The target is a WD-40 repeat-containing protein from Nostocales.

Target sequence: MFKIYFPTNDLSTVVFSPNHQYVATASADKTARIWEFTNGKEITCMRHEGYVYSVAFSPDSKYLATASADKTARIWEVPSGREISRLTNNDIKTVVFSSDGKYLATTSNDGTVKVWLWRAEDLIQEACNHLTRNLTPEEWQQYLNDESYRT

Starting nanobody, numbered sequentially along the chain: QVQLQESGGGLVQAGGSLRLSCAASGTISSLNLMGWYRQAPGKERELVAGITSSGSTAYADSVKGRFTISRDNAKNTVYLQMNSLKPEDTAVYYCAVANFYRRGRPYMNTYWGQGTQVTVSS

This is the structural model for those sequences.
Amino acid sequence: MFKIYFPTNDLSTVVFSPNHQYVATASADKTARIWEFTNGKEITCMRHEGYVYSVAFSPDSKYLATASADKTARIWEVPSGREISRLTNNDIKTVVFSSDGKYLATTSNDGTVKVWLWRAEDLIQEACNHLTRNLTPEEWQQYLNDESYRT
Amino acid sequence: QVQLQESGGGLVQAGGSLRLSCAASGTISSLNLMGWYRQAPGKERELVAGITSSGSTAYADSVKGRFTISRDNAKNTVYLQMNSLKPEDTAVYYCAVANFYRRGRPYMNTYWGQGTQVTVSS
């Protein structure tokens, strides 16, 4: 059983990594950044095409999720800042990981919550489970848009 | 440009409680972190607890369930409620504030208090 908790969100969100090594910020300057708290050192900068509204760490502290006005939620490797996945949705306000880290949840301004698989291996397994039936257009879109998706 | 006034340390018996306070004065940015670190003799300074301007918290594993961090944004004050204290919690406790700035390339400045001694007797 996993749980999803949505924190209060604003345009200038700051969060600690669960392992206490990092702090992440969301910014209207179209970036998310990872910092070392004690010395003010910027570790990495992750760029979007629009304001970043929300940042969240995975429970294992290895990934950061970002939500942006550019209509994407993206997942980045920590601390390298390498983008490993992105999801497109018209209206993304916040992003969080499920408590087990398997799912990403996004909210929209209208209160809609969407839950996504984001790891390539989980997406491949889901596609394999669908080989005995026709996939919906929504399922095809999800599988084809994941940059790390491979057969 | 930020001054930090720590209070609430002292001597306490094992199993007892203390509440630390740290009032920040000067210019505090809207995006900030406040927190407590501690340093025992001969050891490195370590994070105890932190709290962000948006209310997100972090705790060292050694204090989870026993310590609670909170903040009063109107007073720019951070608190550490320390319950079920152990001799291993004996250290100088330091308040810290980090301000995030967005003029040009964003940067962060960290400010430290002078420290307050906490001593837990067995």

All structures and binding changes described here come from a computational model, and none has been measured.

The first round changes the binder's threonine 57 to leucine in CDR2 and tyrosine 101 to glutamate in CDR3. Thr57 only grazes target Phe16, and Tyr101 has no lasting contact. On assessment, the variant is predicted to outperform the starting design, and it becomes the parent sequence, the one on which further swaps are made. The new residues touch no more than the old, but binder Ser56 gains a hydrogen bond to the backbone of target Phe16, and binder Pro106 settles against target Trp35. The benefit may be indirect, and neither swap can claim it alone.

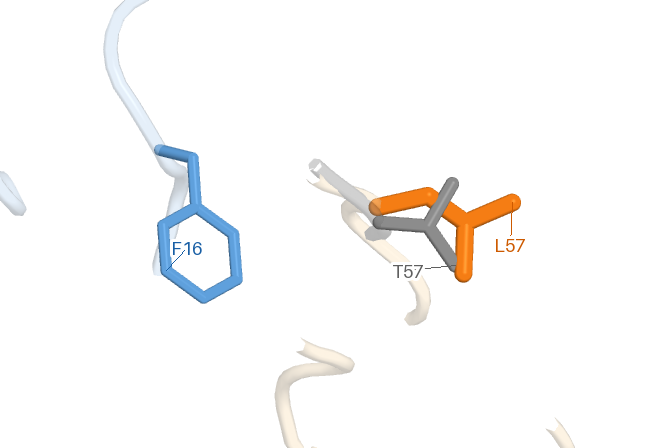
Threonine 57 to leucine beside target Phe16, with the old side chain in gray, the new one in orange and the target in blue. These views use one predicted model apiece and draw its polar contacts as dashes; the text goes by what most predictions agree on, which may be fewer bonds.

Next comes serine 54 to isoleucine in CDR2. The serine rests against target Ser12 and hydrogen bonds to the backbone of target Val14, while its own backbone bonds to target Asn9. The swap appears to impair predicted binding severely and is dropped. The model can no longer place the binder with confidence. A plausible reason is that isoleucine brings bulk, and no hydroxyl, to a close polar contact.

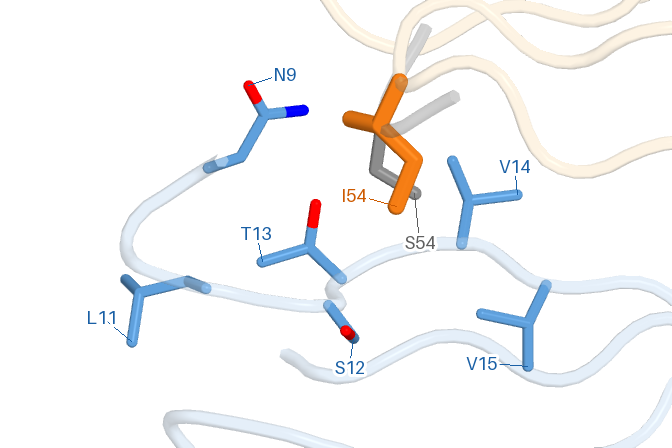
Serine 54 to isoleucine, with target Asn9 and Leu11 through Val15.

The third round pairs serine 53 to asparagine with serine 54 to glycine. Unlike its well-connected neighbor, Ser53 merely brushes target Val14. By the model's estimate the pair probably impairs binding, so the parent sequence stands. Asn53 stays marginal, and Gly54 only skims target Asp10 and Leu11. Losing the hydrogen bonds of Ser54 is the likeliest cost, though the swaps are not tested apart.

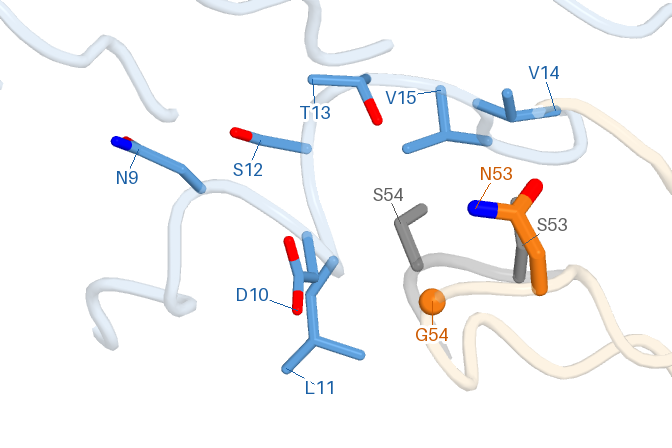
Serine 54 to glycine and serine 53 to asparagine, with target Asn9 through Val15.

Isoleucine 51 to phenylalanine is tried with arginine 105 to proline. Ile51 hardly reaches target Phe16, while Arg105 forms a salt bridge with target Glu42 and lies near the like charge of target Arg33. Note that these swaps are expected to weaken the complex, and neither is kept. Phe51 remains peripheral, and Pro105 makes no steady contact. Binder Leu47 gains target Phe37, but binder Leu33 and Ala98 lose target Val23 and Phe37, respectively. The missing salt bridge may outweigh any relief from repulsion.

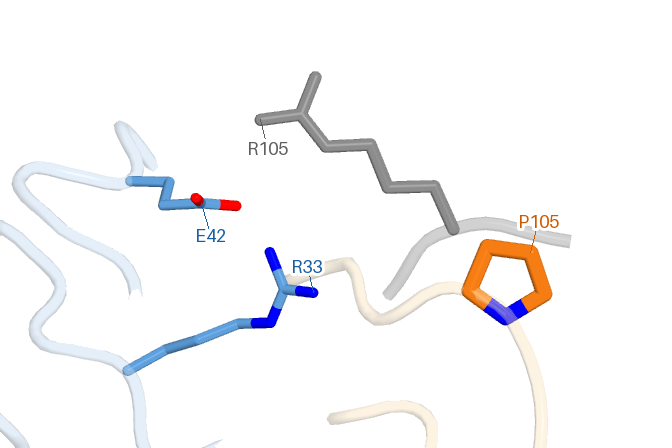
Arginine 105 to proline, with target Arg33 and Glu42.

The fifth round takes glycine 50 to methionine and alanine 58 to leucine. Ala58 lies against target Phe16, which Gly50 scarcely meets. Once assessed, this binder is predicted to underperform the parent sequence. Both larger side chains press on Phe16, with Met50 also reaching target Phe37 and Leu58 target His20. Other contacts form too, but binder Thr52 loses its hold on target Val14 and Phe16, including a hydrogen bond. The added bulk may push CDR2 out of position.

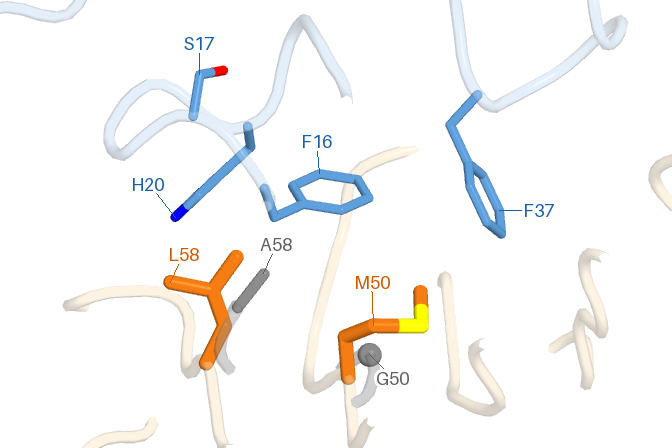
Alanine 58 to leucine and glycine 50 to methionine, with target Phe16, His20 and Phe37.

Serine 54 to leucine then accompanies phenylalanine 100 to histidine. Ser54 bonds to target Asn9 and Val14, and Phe100 in CDR3 sits on target Val14, Thr25 and Trp35. The pair appears to impair modelled binding greatly and is set aside. No reliable arrangement of the complex emerges. Either swap could be responsible, since one removes a hydroxyl and the other makes a hydrophobic contact more polar.

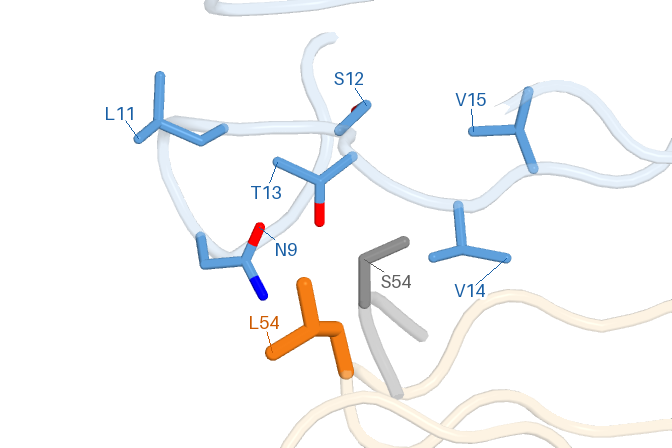
Serine 54 to leucine, laid onto the earlier design's pose, with target Asn9 and Leu11 through Val15.

The seventh round changes serine 53 to alanine and tyrosine 107 to isoleucine. The old residues lightly touch target Val14 and Trp35, respectively. The swaps probably impair binding, according to the model, and are not retained. Ala53 has no steady partner, and Ile107 still just grazes Trp35. These small differences do not explain the result.

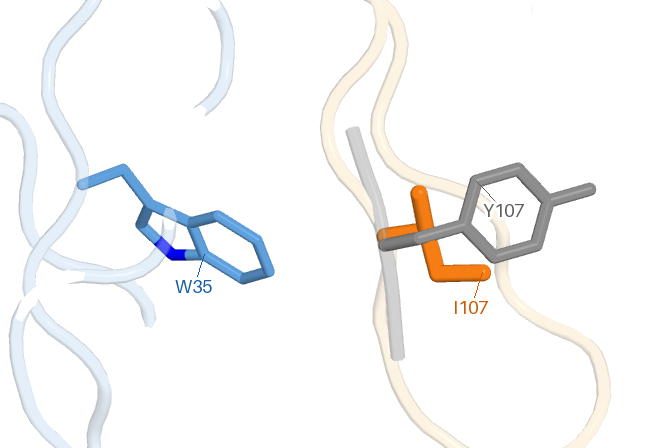
Tyrosine 107 to isoleucine, with target Trp35.

Methionine 108 to tryptophan is tested alone. This CDR3 methionine lies across target Trp35, Phe37 and Gly40. Note that the swap is expected to strengthen the complex, so it enters the parent sequence. Trp108 meets target Val14, Thr25 and Trp35, and its broad ring probably covers this largely nonpolar surface better than a slender chain does. Other contacts shift as well: binder Leu47 gains target Phe37, binder Leu33 loses target Val23 and Phe37, and binder Tyr37 loses target Thr38.

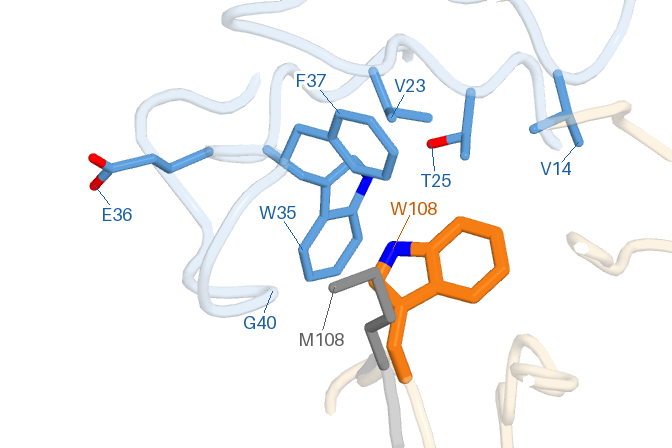
Methionine 108 to tryptophan, with target residues including Val14, Thr25, Trp35, Phe37 and Gly40.

The ninth round combines isoleucine 51 to threonine with serine 54 to aspartate. Ile51 is at the fringe of target Phe16. Ser54 now leans on target Ser12 and hydrogen bonds to the target's Thr13 side chain and the backbone of Thr13 and Val14. When assessed, the variant is predicted to fall far short of the parent sequence. Both new residues keep the old contacts, so those offer no explanation. Partly burying a charge beside the target backbone may be costly, or Thr51 may support the loop less well.

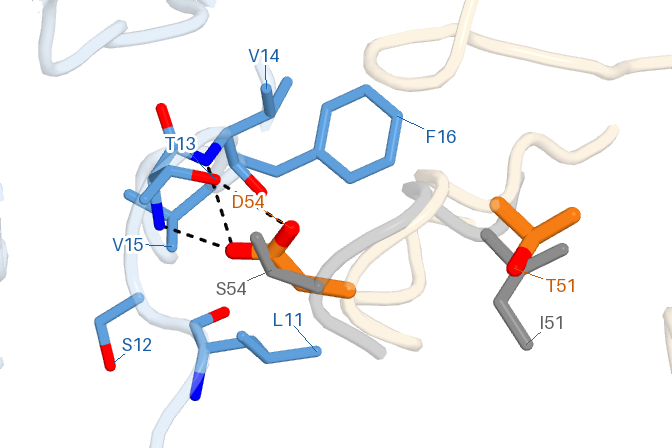
Serine 54 to aspartate and isoleucine 51 to threonine, with target Leu11 through Phe16.

In CDR1, the next swap is leucine 33 to isoleucine, at a residue that currently rests only on target Phe16. It appears to improve predicted binding and is carried forward. Ile33 keeps Phe16 and adds target Val14 and Val23, while binder Trp108 picks up target Gly40. Leucine and isoleucine are the same size, so the gain likely comes from shape, with the branch nearer the backbone fitting this hydrophobic patch better.

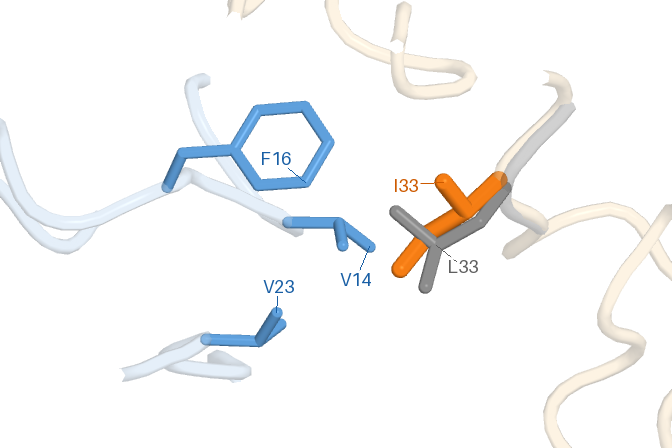
Leucine 33 to isoleucine, with target Val14, Phe16 and Val23.

The eleventh round is tyrosine 59 to threonine. Tyr59 hydrogen bonds to target His20 through its own backbone. The swap probably makes no real difference to computed binding, and the parent sequence keeps tyrosine. Thr59 only brushes His20, which suggests that the bond contributes little.

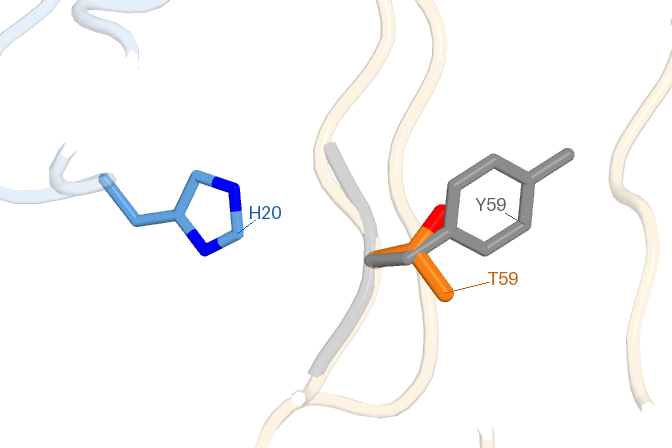
Tyrosine 59 to threonine, with target His20.

Alanine 58 to valine arrives with phenylalanine 100 to leucine. At this stage Ala58 contacts target Phe16 and His20, and Phe100 contacts target Thr25 and Trp35. Note that the pair is expected to strengthen the complex, and both join the parent sequence. Val58 extends to target Phe37 as well, and Leu100 keeps its predecessor's partners. Binder Arg102 gains a salt bridge with target Asp29, binder Ser54 regains a bond to the backbone of target Thr13, and binder Tyr59 loses its bond to His20. Fuller packing and the new polar contacts may both help, but the credit cannot be divided between the swaps.

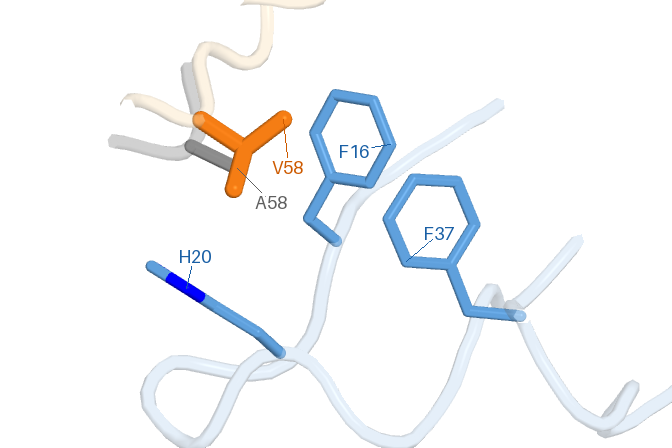
Alanine 58 to valine, with target Phe16, His20 and Phe37.

The thirteenth round makes serine 54 to valine and arginine 105 to tyrosine its two swaps. Ser54 touches target Ser12 and bonds to the target backbone at Thr13 and Val14, while Arg105 pairs with target Glu42. The assessment predicts that this binder underperforms the parent sequence. Tyr105 hydrogen bonds to target Arg33 and Glu42, and binder Leu31 gains target Thr13, but Val54 simply rests on Val14. The new contacts apparently fail to repay the lost backbone bonds and salt bridge.

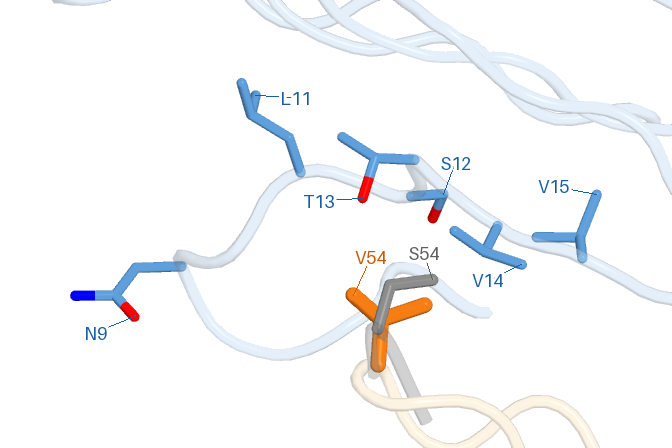
Serine 54 to valine, with target Asn9 and Leu11 through Val15.

Leucine 31 to asparagine alters a CDR1 residue that lies on target Val14. It appears to have little effect on predicted binding and is not adopted. Asn31 keeps that contact, and both it and binder Ser54 gain hydrogen bonds to target Thr13. Such bonds may only replace those the same groups would make with water.

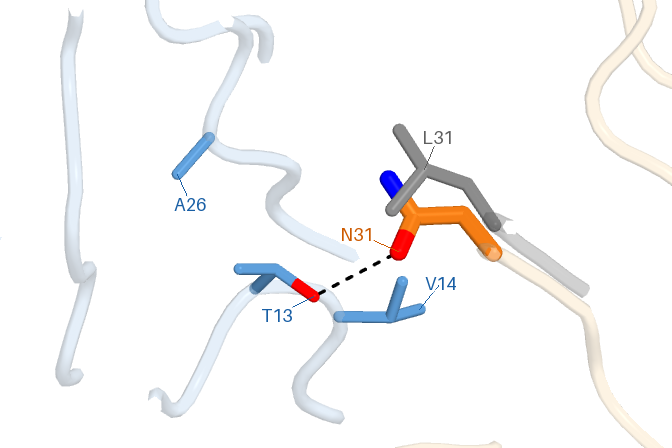
Leucine 31 to asparagine, with target Thr13, Val14 and Ala26.

The fifteenth round changes threonine 52 to valine and glycine 55 to asparagine. Thr52 nestles against target Val14 and Phe16 and hydrogen bonds to the Val14 backbone, whereas Gly55 has no regular partner. The model indicates that the pair probably impairs binding severely, and it is discarded. The binder's position becomes uncertain. Valine resembles threonine in shape but lacks its hydroxyl, which points to the hydrogen bond, although the loop may also need glycine's flexibility.

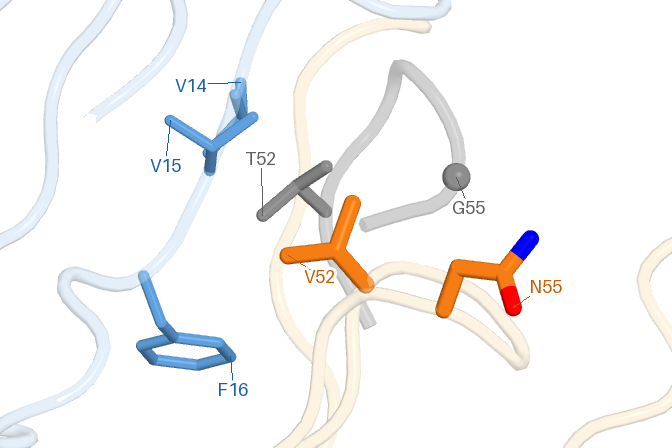
Threonine 52 to valine and glycine 55 to asparagine, with target Val14, Val15 and Phe16.

Threonine 52 to aspartate follows, together with serine 56 to tyrosine. Thr52 bonds to the target backbone at Val14, and Ser56 does so at Phe16 while touching target Val15. Note that these swaps are expected to weaken the complex greatly, leaving the parent sequence in place. Again the model finds no dependable placement. A charge and a large ring may both be hard to fit where small hydroxyl side chains meet the strand.

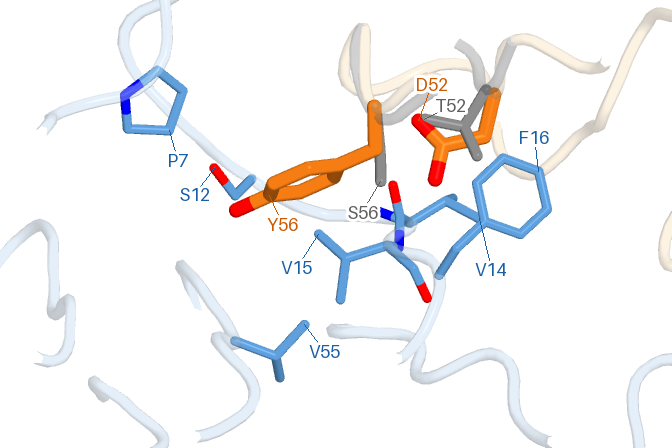
Threonine 52 to aspartate and serine 56 to tyrosine, laid onto the earlier design's pose, with target residues including Val14, Val15 and Phe16.

The seventeenth round takes serine 54 to glutamine and glycine 55 to glutamine. Ser54 holds the target backbone at Thr13 and Val14, and Gly55 makes no lasting contact. Assessed against the parent sequence, the binder is predicted to do far worse. Gln54 only skims target Asn9, Leu11, Thr13 and Val14, and Gln55 finds no steady partner. Glutamine can form hydrogen bonds, but it is probably too long to make the ones serine does.

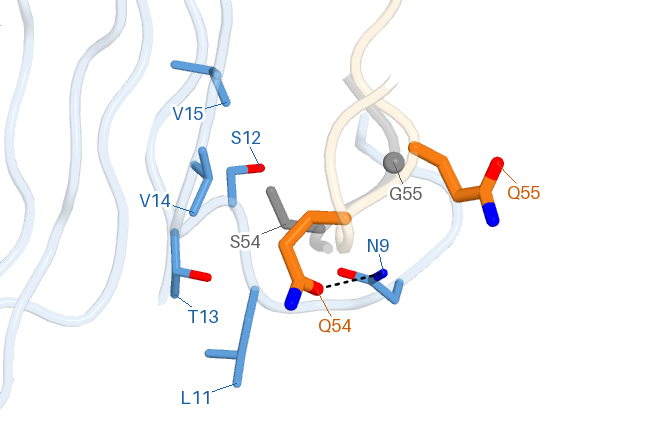
Serine 54 to glutamine and glycine 55 to glutamine, with target Asn9 and Leu11 through Val15.

Tryptophan 108 to methionine restores the starting residue, removing a ring that now covers target Thr25, Trp35 and Gly40. The swap appears to impair predicted binding sharply, so tryptophan stays. Met108 keeps Trp35 and Gly40 but misses Thr25. Binder Ile33 and Tyr37 gain contacts around target Phe37, while binder Leu47 loses that residue and binder Ser54 loses target Ser12 and the Thr13 backbone. The ring may therefore help seat the whole binder, besides filling its own site.

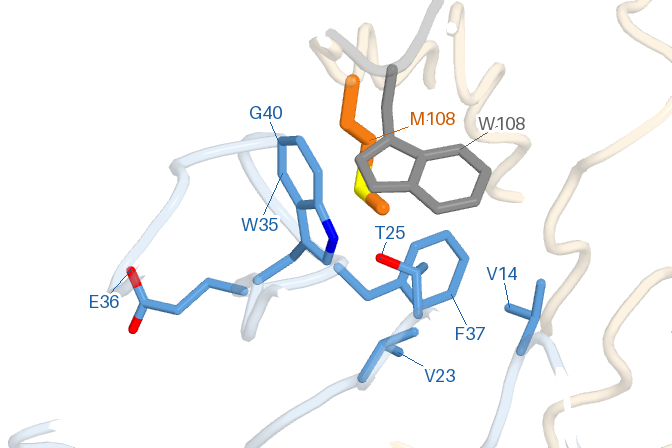
Tryptophan 108 to methionine, with target residues including Thr25, Trp35, Phe37 and Gly40.

The best design overall is the parent sequence from the twelfth round, carrying Ile33, Leu57, Val58, Leu100, Glu101 and Trp108. It is predicted to bind far better than the start, with a confidently modelled interface.

Final sequence: QVQLQESGGGLVQAGGSLRLSCAASGTISSLNIMGWYRQAPGKERELVAGITSSGSLVYADSVKGRFTISRDNAKNTVYLQMNSLKPEDTAVYYCAVANLERRGRPYWNTYWGQGTQVTVSS

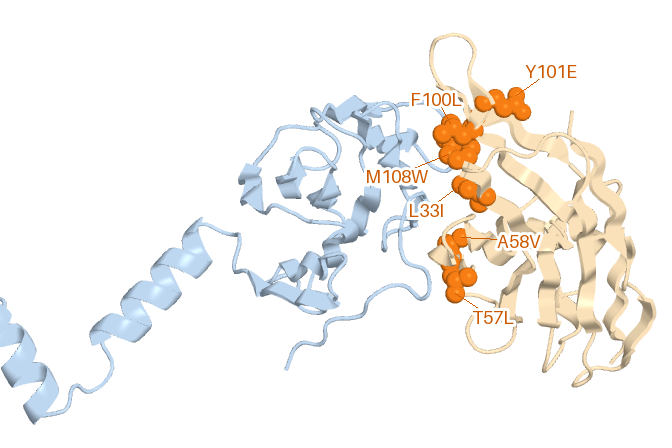
The whole final complex, with the target in pale blue, the binder in pale orange and the side chains that differ from the start as orange spheres.

Against this target, the predictions favor small hydroxyl side chains at binder positions 52, 54 and 56, where they hydrogen bond to the target backbone at Thr13, Val14 and Phe16. They also favor well-fitted hydrophobic residues: isoleucine at 33 against target Val14, Phe16 and Val23, and tryptophan at 108 against target Thr25 and Trp35. Binder Val58 and Leu100 suit the same nonpolar surfaces, though they are supported only as a pair. Binder Arg102 and Arg105 supply salt bridges to target Asp29 and Glu42 and seem worth keeping, while binder positions 31 and 59 each tolerate the swap tried. The predictions argue against replacing Ser54, since every variant that does so fares worse, against giving up the hydroxyl of Thr52, and against crowding positions 50 and 58 with large side chains at once.